# Reading a nanobody interface on a NUDIX hydrolase

The surface covered by this nanobody, on a NUDIX hydrolase from Pleomorphochaeta sp., was built mostly from loops and strands, with aromatic side chains set among charged ones. All structures and binding effects here were predicted by computation, and none was measured.

Target sequence: MKDCKGAAILIYKRKNDEIEVLLGKRKYFPNIGFWGIPGGKMEDKDNNNFEQTAKRECFEETGIEINNNLILLDEIRDNKFIWNTYVAQVDENTTNIFKEEVLESAWFNVKSLPSPLVDLLEDQIIRAKSIILNK

Starting nanobody: QVQLVESGGGLVQAGGSLRLSCAASGFSISSYAGAWYRQAPGKEREWVAAINASSGSARYADSVKGRFTISRDNAKNTVYLQMNSLKPEDTAVYYCNVVRSVGTMIIDQYWGQGTQVTVSA

Structure prediction before any mutation:
Amino acid sequence: MKDCKGAAILIYKRKNDEIEVLLGKRKYFPNIGFWGIPGGKMEDKDNNNFEQTAKRECFEETGIEINNNLILLDEIRDNKFIWNTYVAQVDENTTNIFKEEVLESAWFNVKSLPSPLVDLLEDQIIRAKSIILNK
Amino acid sequence: QVQLVESGGGLVQAGGSLRLSCAASGFSISSYAGAWYRQAPGKEREWVAAINASSGSARYADSVKGRFTISRDNAKNTVYLQMNSLKPEDTAVYYCNVVRSVGTMIIDQYWGQGTQVTVSA
Repeated sequence: MKDCKGAAILIYKRKNDEIEVLLGKRKYFPNIGFWGIPGGKMEDKDNNNFEQTAKRECFEETGIEINNNLILLDEIRDNKFIWNTYVAQVDENTTNIFKEEVLESAWFNVKSLPSPLVDLLEDQIIRAKSIILNK
Repeated sequence: QVQLVESGGGLVQAGGSLRLSCAASGFSISSYAGAWYRQAPGKEREWVAAINASSGSARYADSVKGRFTISRDNAKNTVYLQMNSLKPEDTAVYYCNVVRSVGTMIIDQYWGQGTQVTVSA
């Protein structure tokens, strides 16, 4: 019944009041050619832990190991699925790593996002920026 | 009964055009992204085109850019592929695929049985 569990993670770095987020141009259907964030389906090795799913997908897709606390940005669910989106800060010197699941990836200032973005992501980034700046 | 049925294939000469239709019944495609794949004899199935569920934005394989156009009509519960300037290399069975997803996670998907397109020199 709840076989579709997954998580995504918006990775940011902050230099003073400038916020950059890591986006990847998706390689596979259904989001081919759209800029998105790391994420995917929960696997057994995640031990039913959405944060573990987010961190694992981040590492698999970007090579970045997240050791920081995650902030839950939102949860989207219905009777078939649960999808959690987290926000995590990385060191300002962190470099993106190209992985096979994306065509390209880059850091973007939140004031100058690329197009097109996957569904909901622009609103998620706006809300994430508010959370980040209020810390 | 849930079904996804392709139609509009056939034999056409190089330089010609065909329009494929992918009609759904038993469910609504409005929350599904649509895609076309093709498989030529002796080759693996390859992605051709995709259209997003919400925005209707379309993406294409390099081999068909500028010649093929994917579209959707949610009121008719149908995804289309307009194929212009056809080449013999486009000869394949064309399959329709619709996917409902959140983020990168697939929730549901359906495949059609395929329609043959043959392009003669």

Numbering runs sequentially along each chain and follows no antibody scheme. Each variant was made from, and compared with, the template, meaning the best design so far. Substitutions were always in the binder, and target residues are labelled as such.

## Variant 1

The CDR3 substitutions p.Arg100Tyr and p.Thr104Asn gave a predicted gain and became part of the template. Arg100 had formed a salt bridge with target Asp78, but lay near the like charge of target Lys80. Tyrosine hydrogen-bonded to the aspartate, presumably without that repulsion. Thr104 had bonded to the backbone of target Gly39, whereas asparagine's amide also reached the backbone of target Ile37. Either substitution could have been responsible.

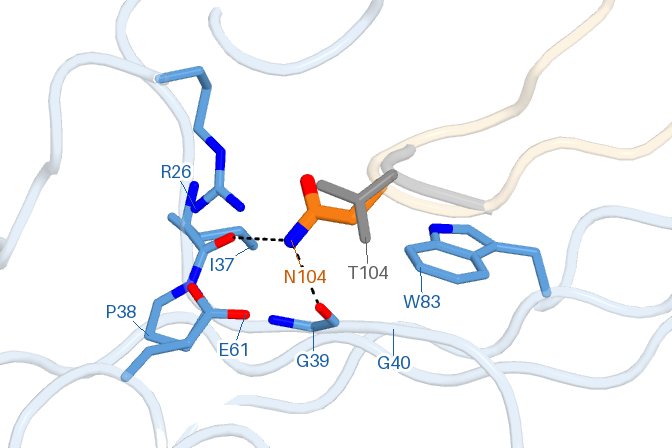
The site of p.Thr104Asn with target Ile37 and Gly39, showing the old side chain in gray, the new in orange and target residues in blue. Throughout, dashed lines are the polar contacts of just the one model drawn; the text follows the consensus of the predictions, so the two can differ.

## Variant 2

With p.Arg59Ile in CDR2 and p.Asp108Pro in CDR3, predicted binding was far weaker, and the binder could not be placed reliably. Arg59 had rested against target Phe34, and Asp108 had paired with target Lys80. Proline cannot form that salt bridge and restricts the backbone, though its share of the loss was unknown.

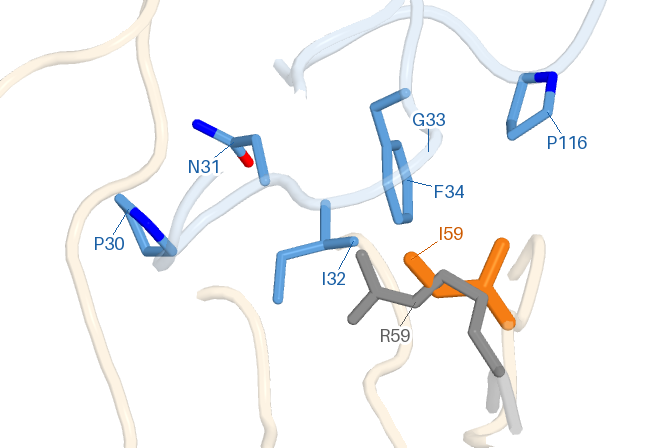
The site of p.Arg59Ile with target Ile32, Gly33 and Phe34.

## Variant 3

Combining p.Asn97Glu and p.Ile106Phe in CDR3 was inferior by the score. Both positions went from marginal contact to packing, Glu97 against target Phe29 and Phe106 against target Pro30. However, Val99 left that proline, Gly103 lost its backbone hydrogen bond to target Asn31, and Asn104 stopped packing against target Gly39. The larger side chains may have disturbed the loop.

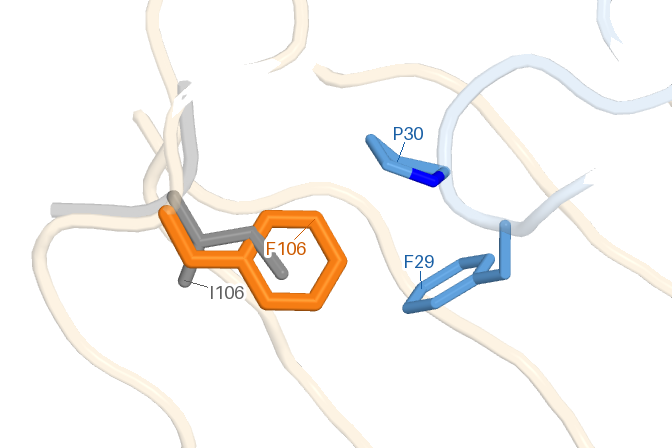
The site of p.Ile106Phe with target Phe29 and Pro30.

## Variant 4

The pair p.Ala35Ser in CDR1 and p.Met105Ala in CDR3 brought a large predicted loss, leaving no trustworthy model of the complex. Ala35 had touched target Phe29, while flexible Met105 had spanned target Cys4, Lys5, Gly6, Lys41 and Trp83. Alanine was probably too short to fill that space, and a hydroxyl beside the phenyl ring may also have been unfavorable.

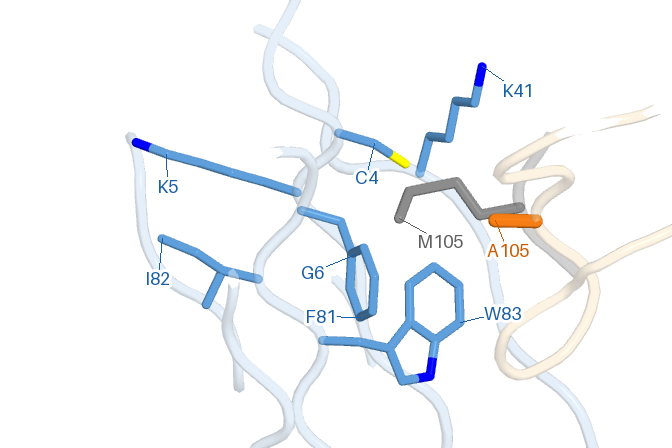
The site of p.Met105Ala with target Cys4, Lys5, Lys41 and Trp83.

## Variant 5

For p.Val99Gly with p.Tyr100Phe, both in CDR3, the predicted effect was negative. Valine had covered target Phe29 and Pro30, but glycine only grazed the former. Lacking a hydroxyl, Phe100 exchanged the hydrogen bond to target Asp78 for packing against target Phe81. Ala50 and Ile107 also lost contacts, and new ones at Val102 and Ile106 apparently did not compensate.

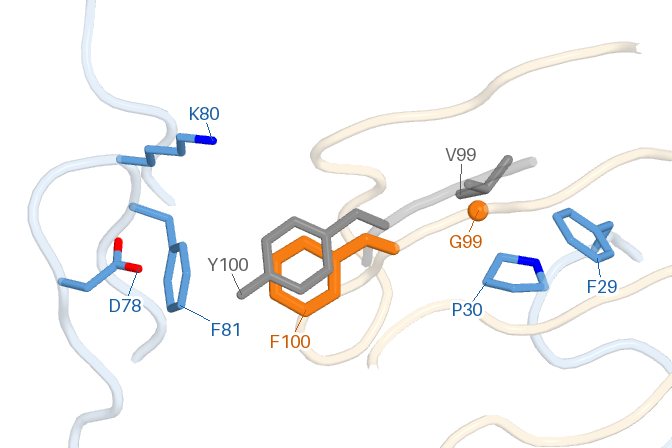
The sites of p.Val99Gly and p.Tyr100Phe with target Phe29, Pro30, Asp78 and Phe81.

## Variant 6

Introducing p.Ala33Ser in CDR1 and p.Asp108Glu in CDR3 made the design more likely to bind, by the model, and both were carried forward. Serine sat against target Phe29 as alanine had. Glutamate kept the salt bridge to target Lys80 and added packing against it, plausibly through its extra methylene, although this substitution was not tested alone.

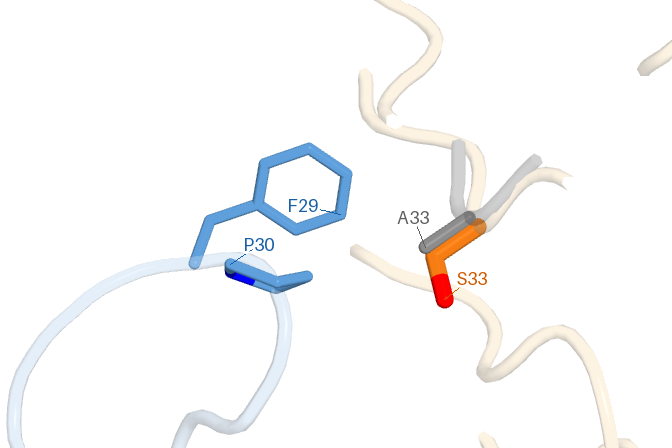
The site of p.Ala33Ser with target Phe29 and Pro30.

## Variant 7

A variant carrying p.Ser33Met and p.Tyr100Leu was far inferior by the score. Met33 met target Pro30 in place of Phe29, which also lost binder Ala35 and Ala50 while gaining framework Tyr37. Methionine may have crowded a space suited to small residues. Tyr100 had only brushed target Asp78 and Phe81 in this template, and leucine made no lasting contact.

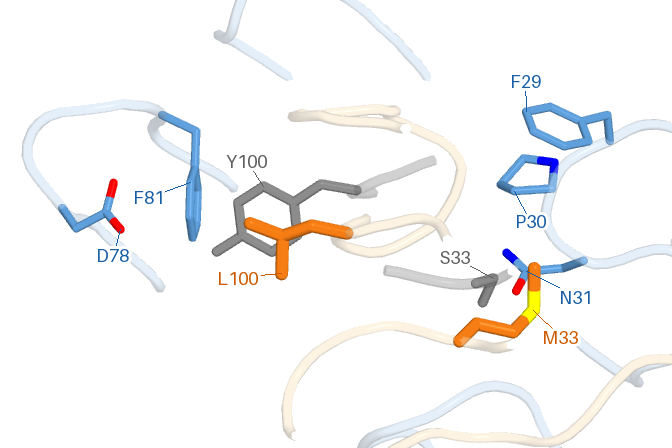
The sites of p.Ser33Met and p.Tyr100Leu with target Phe29, Pro30, Asp78 and Phe81.

## Variant 8

Predicted binding was much weaker after p.Ser101Phe and p.Val102Leu in CDR3. Where serine had grazed target Pro30, phenylalanine lay against it and target Asn31. Leucine kept valine's partners, target Phe81 and Trp83, and added target Ile76. Asn52 gained hydrogen bonds too, yet Ser33, Ala35 and Ala50 all left target Phe29, suggesting that the added bulk unseated that ring.

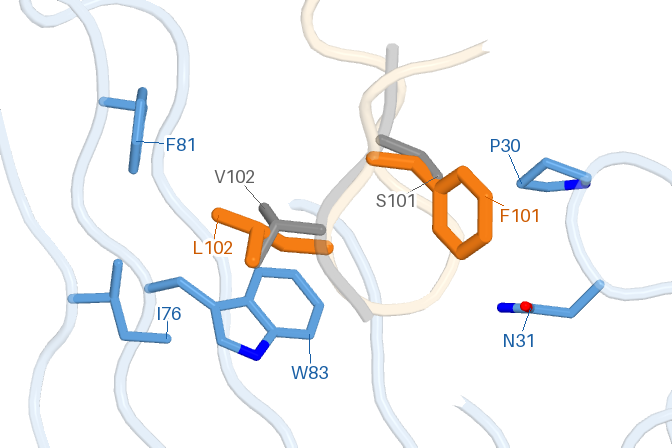
The sites of p.Ser101Phe and p.Val102Leu with target Pro30, Asn31, Phe81 and Trp83.

## Variant 9

A predicted loss followed p.Asn52Ile in CDR2 and the reversion p.Glu108Asp. Isoleucine lay against target Phe34 as asparagine had, and Arg59 gained contact with that ring. The shorter Asp108 scarcely reached target Lys80, so the salt bridge was gone. Either that loss or the removal of the amide at 52 could have mattered.

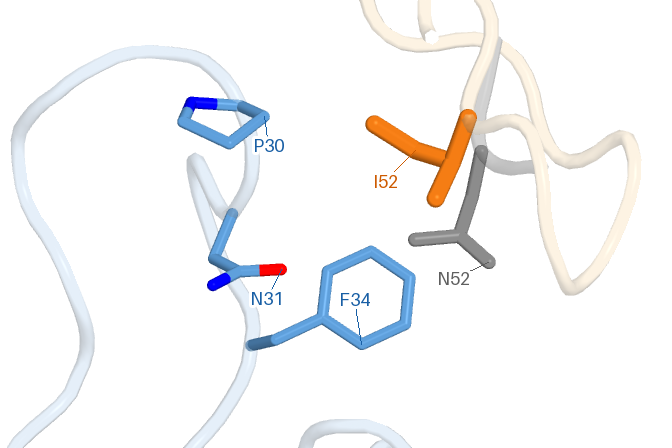
The site of p.Asn52Ile with target Asn31 and Phe34.

## Variant 10

With p.Val102Tyr and p.Asn104Met in CDR3, the design was less likely to bind, by the model. Tyrosine extended valine's contacts to target Ile76 and Leu120. Methionine packed against target Arg26 and Gly39, but could not reproduce asparagine's two backbone hydrogen bonds. Extra nonpolar contact was perhaps a poor exchange for satisfying those polar groups.

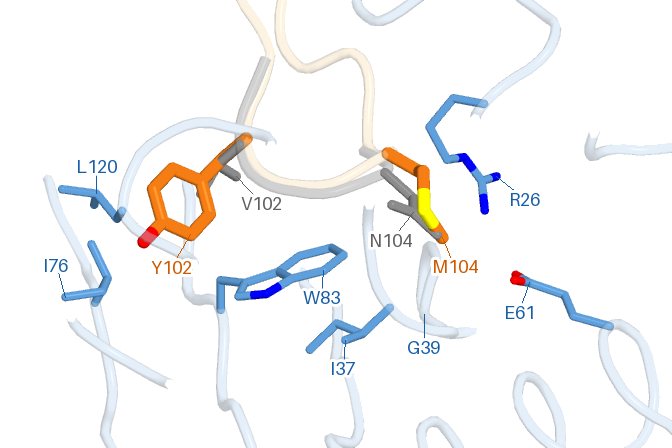
The sites of p.Val102Tyr and p.Asn104Met with target Arg26, Gly39, Ile76 and Leu120.

## Variant 11

The predicted effect of p.Tyr100Ile with p.Ser101Ala was negative. Alanine sat more closely against target Pro30 than serine had, while isoleucine lost even tyrosine's slight contact with target Asp78 and Phe81. As with leucine, an aliphatic side chain at 100 seemed unable to engage this patch.

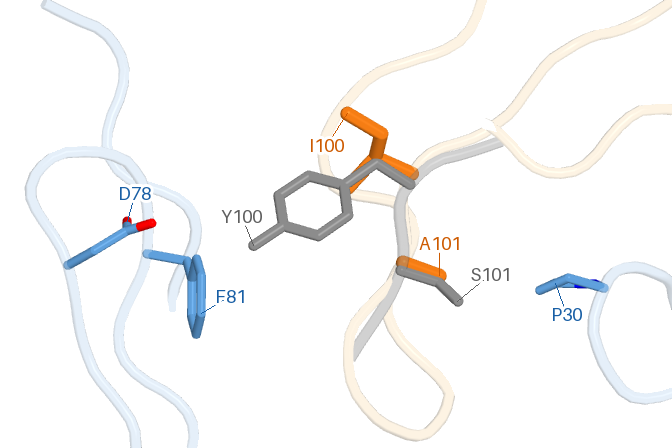
The sites of p.Tyr100Ile and p.Ser101Ala with target Pro30, Asp78 and Phe81.

## Variant 12

Together, p.Val99Trp and p.Met105Tyr caused a large predicted loss. Trp99 retained target Pro30 but not Phe29, and Tyr105 lost methionine's contacts with target Lys5 and Gly6. The binder moved on the surface, and Ser33, Ala35 and Ala50 parted from target Phe29. One or both rings were probably too bulky.

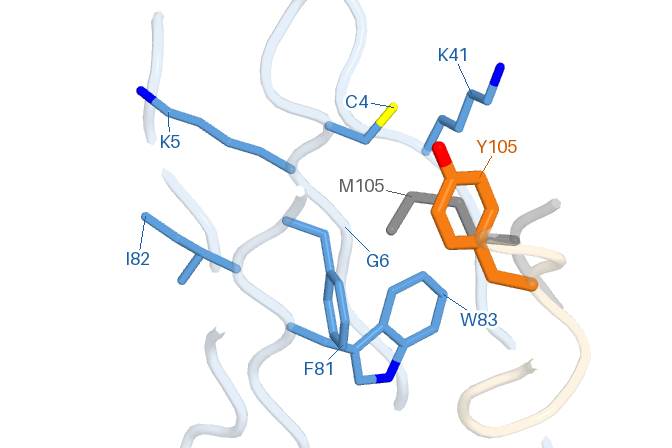
The site of p.Met105Tyr with target Cys4, Lys5, Gly6, Lys41 and Trp83.

## Variant 13

The design with p.Ser57Val in CDR2 and p.Ile107Val in CDR3 was superior by the score and became the template. Val57 kept serine's contact with target Phe34, perhaps offering the ring a better nonpolar partner. Val107 stayed against target Phe81 but lost isoleucine's contact with target Lys80. The contacts alone did not explain the gain.

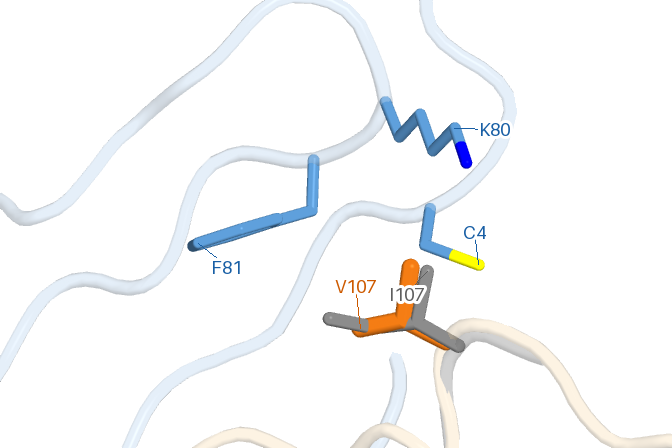
The site of p.Ile107Val with target Lys80 and Phe81.

## Variant 14

Pairing p.Gly34Ala in CDR1 with p.Asn52Ile gave weaker predicted binding. Binder position 34 hardly met target Phe29, before or after. In this template Asn52 hydrogen-bonded to target Asn31, and isoleucine lost that bond while keeping the packing against target Phe34.

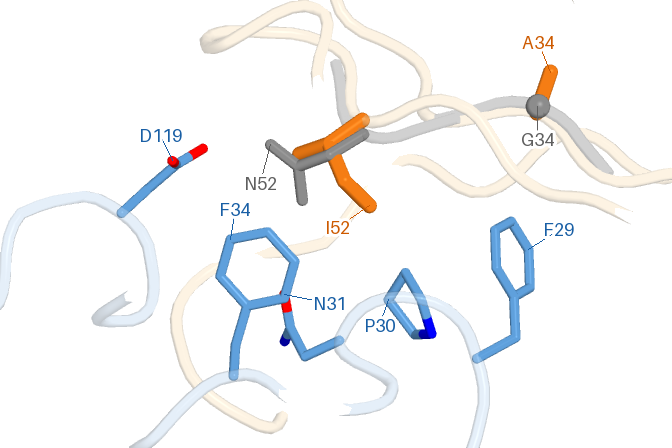
The sites of p.Gly34Ala and p.Asn52Ile with target Phe29, Asn31 and Phe34.

## Variant 15

When p.Asn52Ile accompanied p.Gln109Asp in CDR3, the result was a predicted loss. Neither residue at 109 held a contact with the target. Ile52 gave up the bond to target Asn31 and gained target Pro30, which Val99 lost. New contacts from Gly103 and Val107 apparently fell short of compensating.

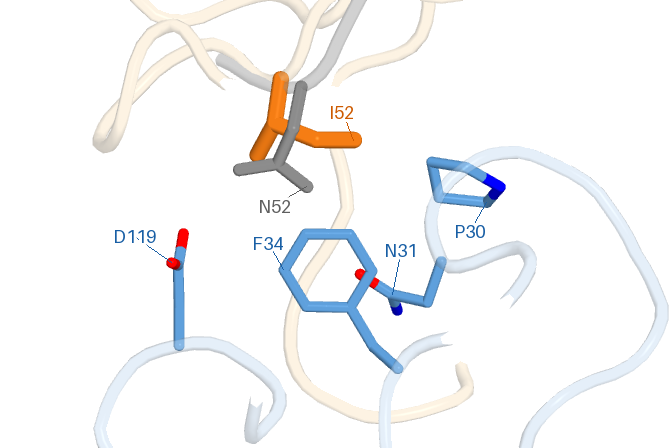
The site of p.Asn52Ile with target Pro30, Asn31 and Phe34.

## Variant 16

The CDR2 pair p.Asn52Ile and p.Ser54Ala was inferior by the score. Serine and alanine at 54 both merely skimmed target Asp119. The clearer difference was again the missing hydrogen bond from position 52 to target Asn31.

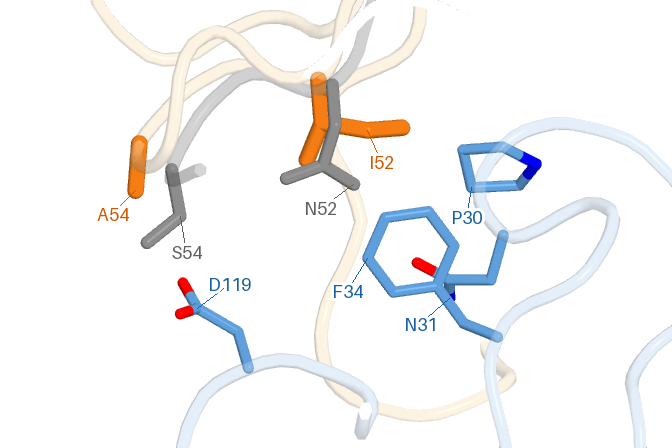
The sites of p.Asn52Ile and p.Ser54Ala with target Asn31, Phe34 and Asp119.

## Variant 17

Combining p.Gly34Ala and p.Ser54Ala left predicted binding about the same, and the template was retained. Ala34 remained marginal to target Phe29, while Ala54 now packed against target Asp119. This neutral pair pointed to p.Asn52Ile as the likely cause of the losses in variants 14 and 16.

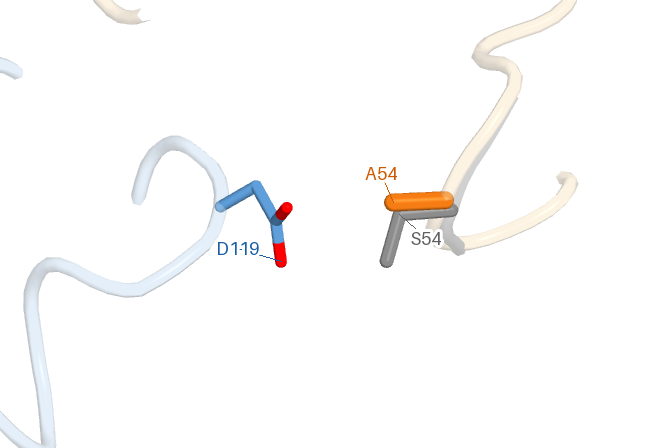
The site of p.Ser54Ala with target Asp119.

## Variant 18

For p.Ser31Thr in CDR1 with p.Gln109Asp, the predicted effect was neutral, and neither was kept. Neither position had a persistent target contact, before or after. This likewise implicated p.Asn52Ile in variant 15.

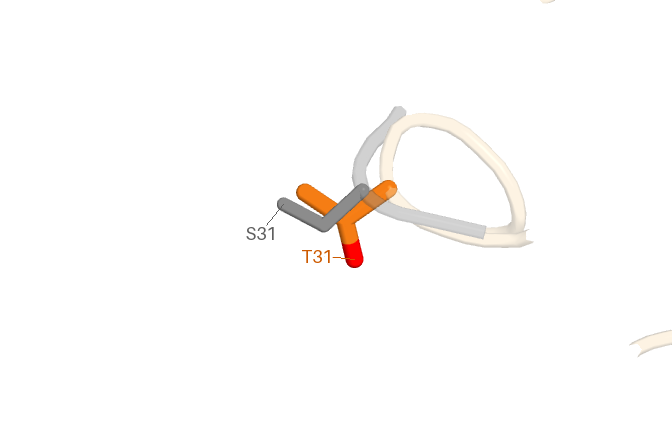
The site of p.Ser31Thr, with no target residue near enough to draw.

## What the target wanted from a binder

Variant 13 was the best design, far superior to the start by the score, with a confidently predicted interface. It carried p.Ala33Ser, p.Ser57Val, p.Arg100Tyr, p.Thr104Asn, p.Ile107Val and p.Asp108Glu.

Final nanobody: QVQLVESGGGLVQAGGSLRLSCAASGFSISSYSGAWYRQAPGKEREWVAAINASSGVARYADSVKGRFTISRDNAKNTVYLQMNSLKPEDTAVYYCNVVYSVGNMIVEQYWGQGTQVTVSA

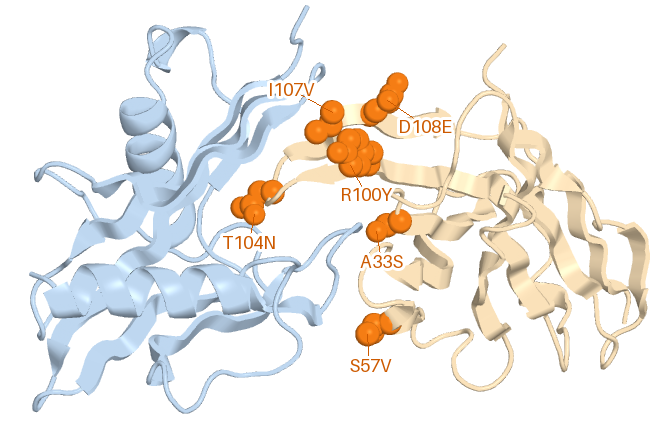
The final complex, with the target pale blue, the binder pale orange and side chains differing from the start as orange spheres.

Since substitutions came in pairs, preferences at single positions remained inferences. The predictions favored small residues at binder positions 33, 35 and 50, with valine at 99, around target Phe29. In CDR3 they favored Tyr100 and compact valines at 102 and 107 against target Phe81, and a flexible methionine at 105 between target Cys4, Lys41 and Trp83. Val57 covered target Phe34, and framework Trp47 covered target Ile32.

The favored polar partners were Asn52 for target Asn31, Asn104 for the backbone of target Ile37 and Gly39, and Glu108 for target Lys80. Arg59 bonded to the backbone of target Ile32 and Gly33 in the final model.

The predictions argued against nonpolar replacements for these polar residues, aliphatic residues at 100, and stripping the side chains at 99 or 105. They also disfavored bulk that pulled the small residues off target Phe29, even when it added contacts elsewhere.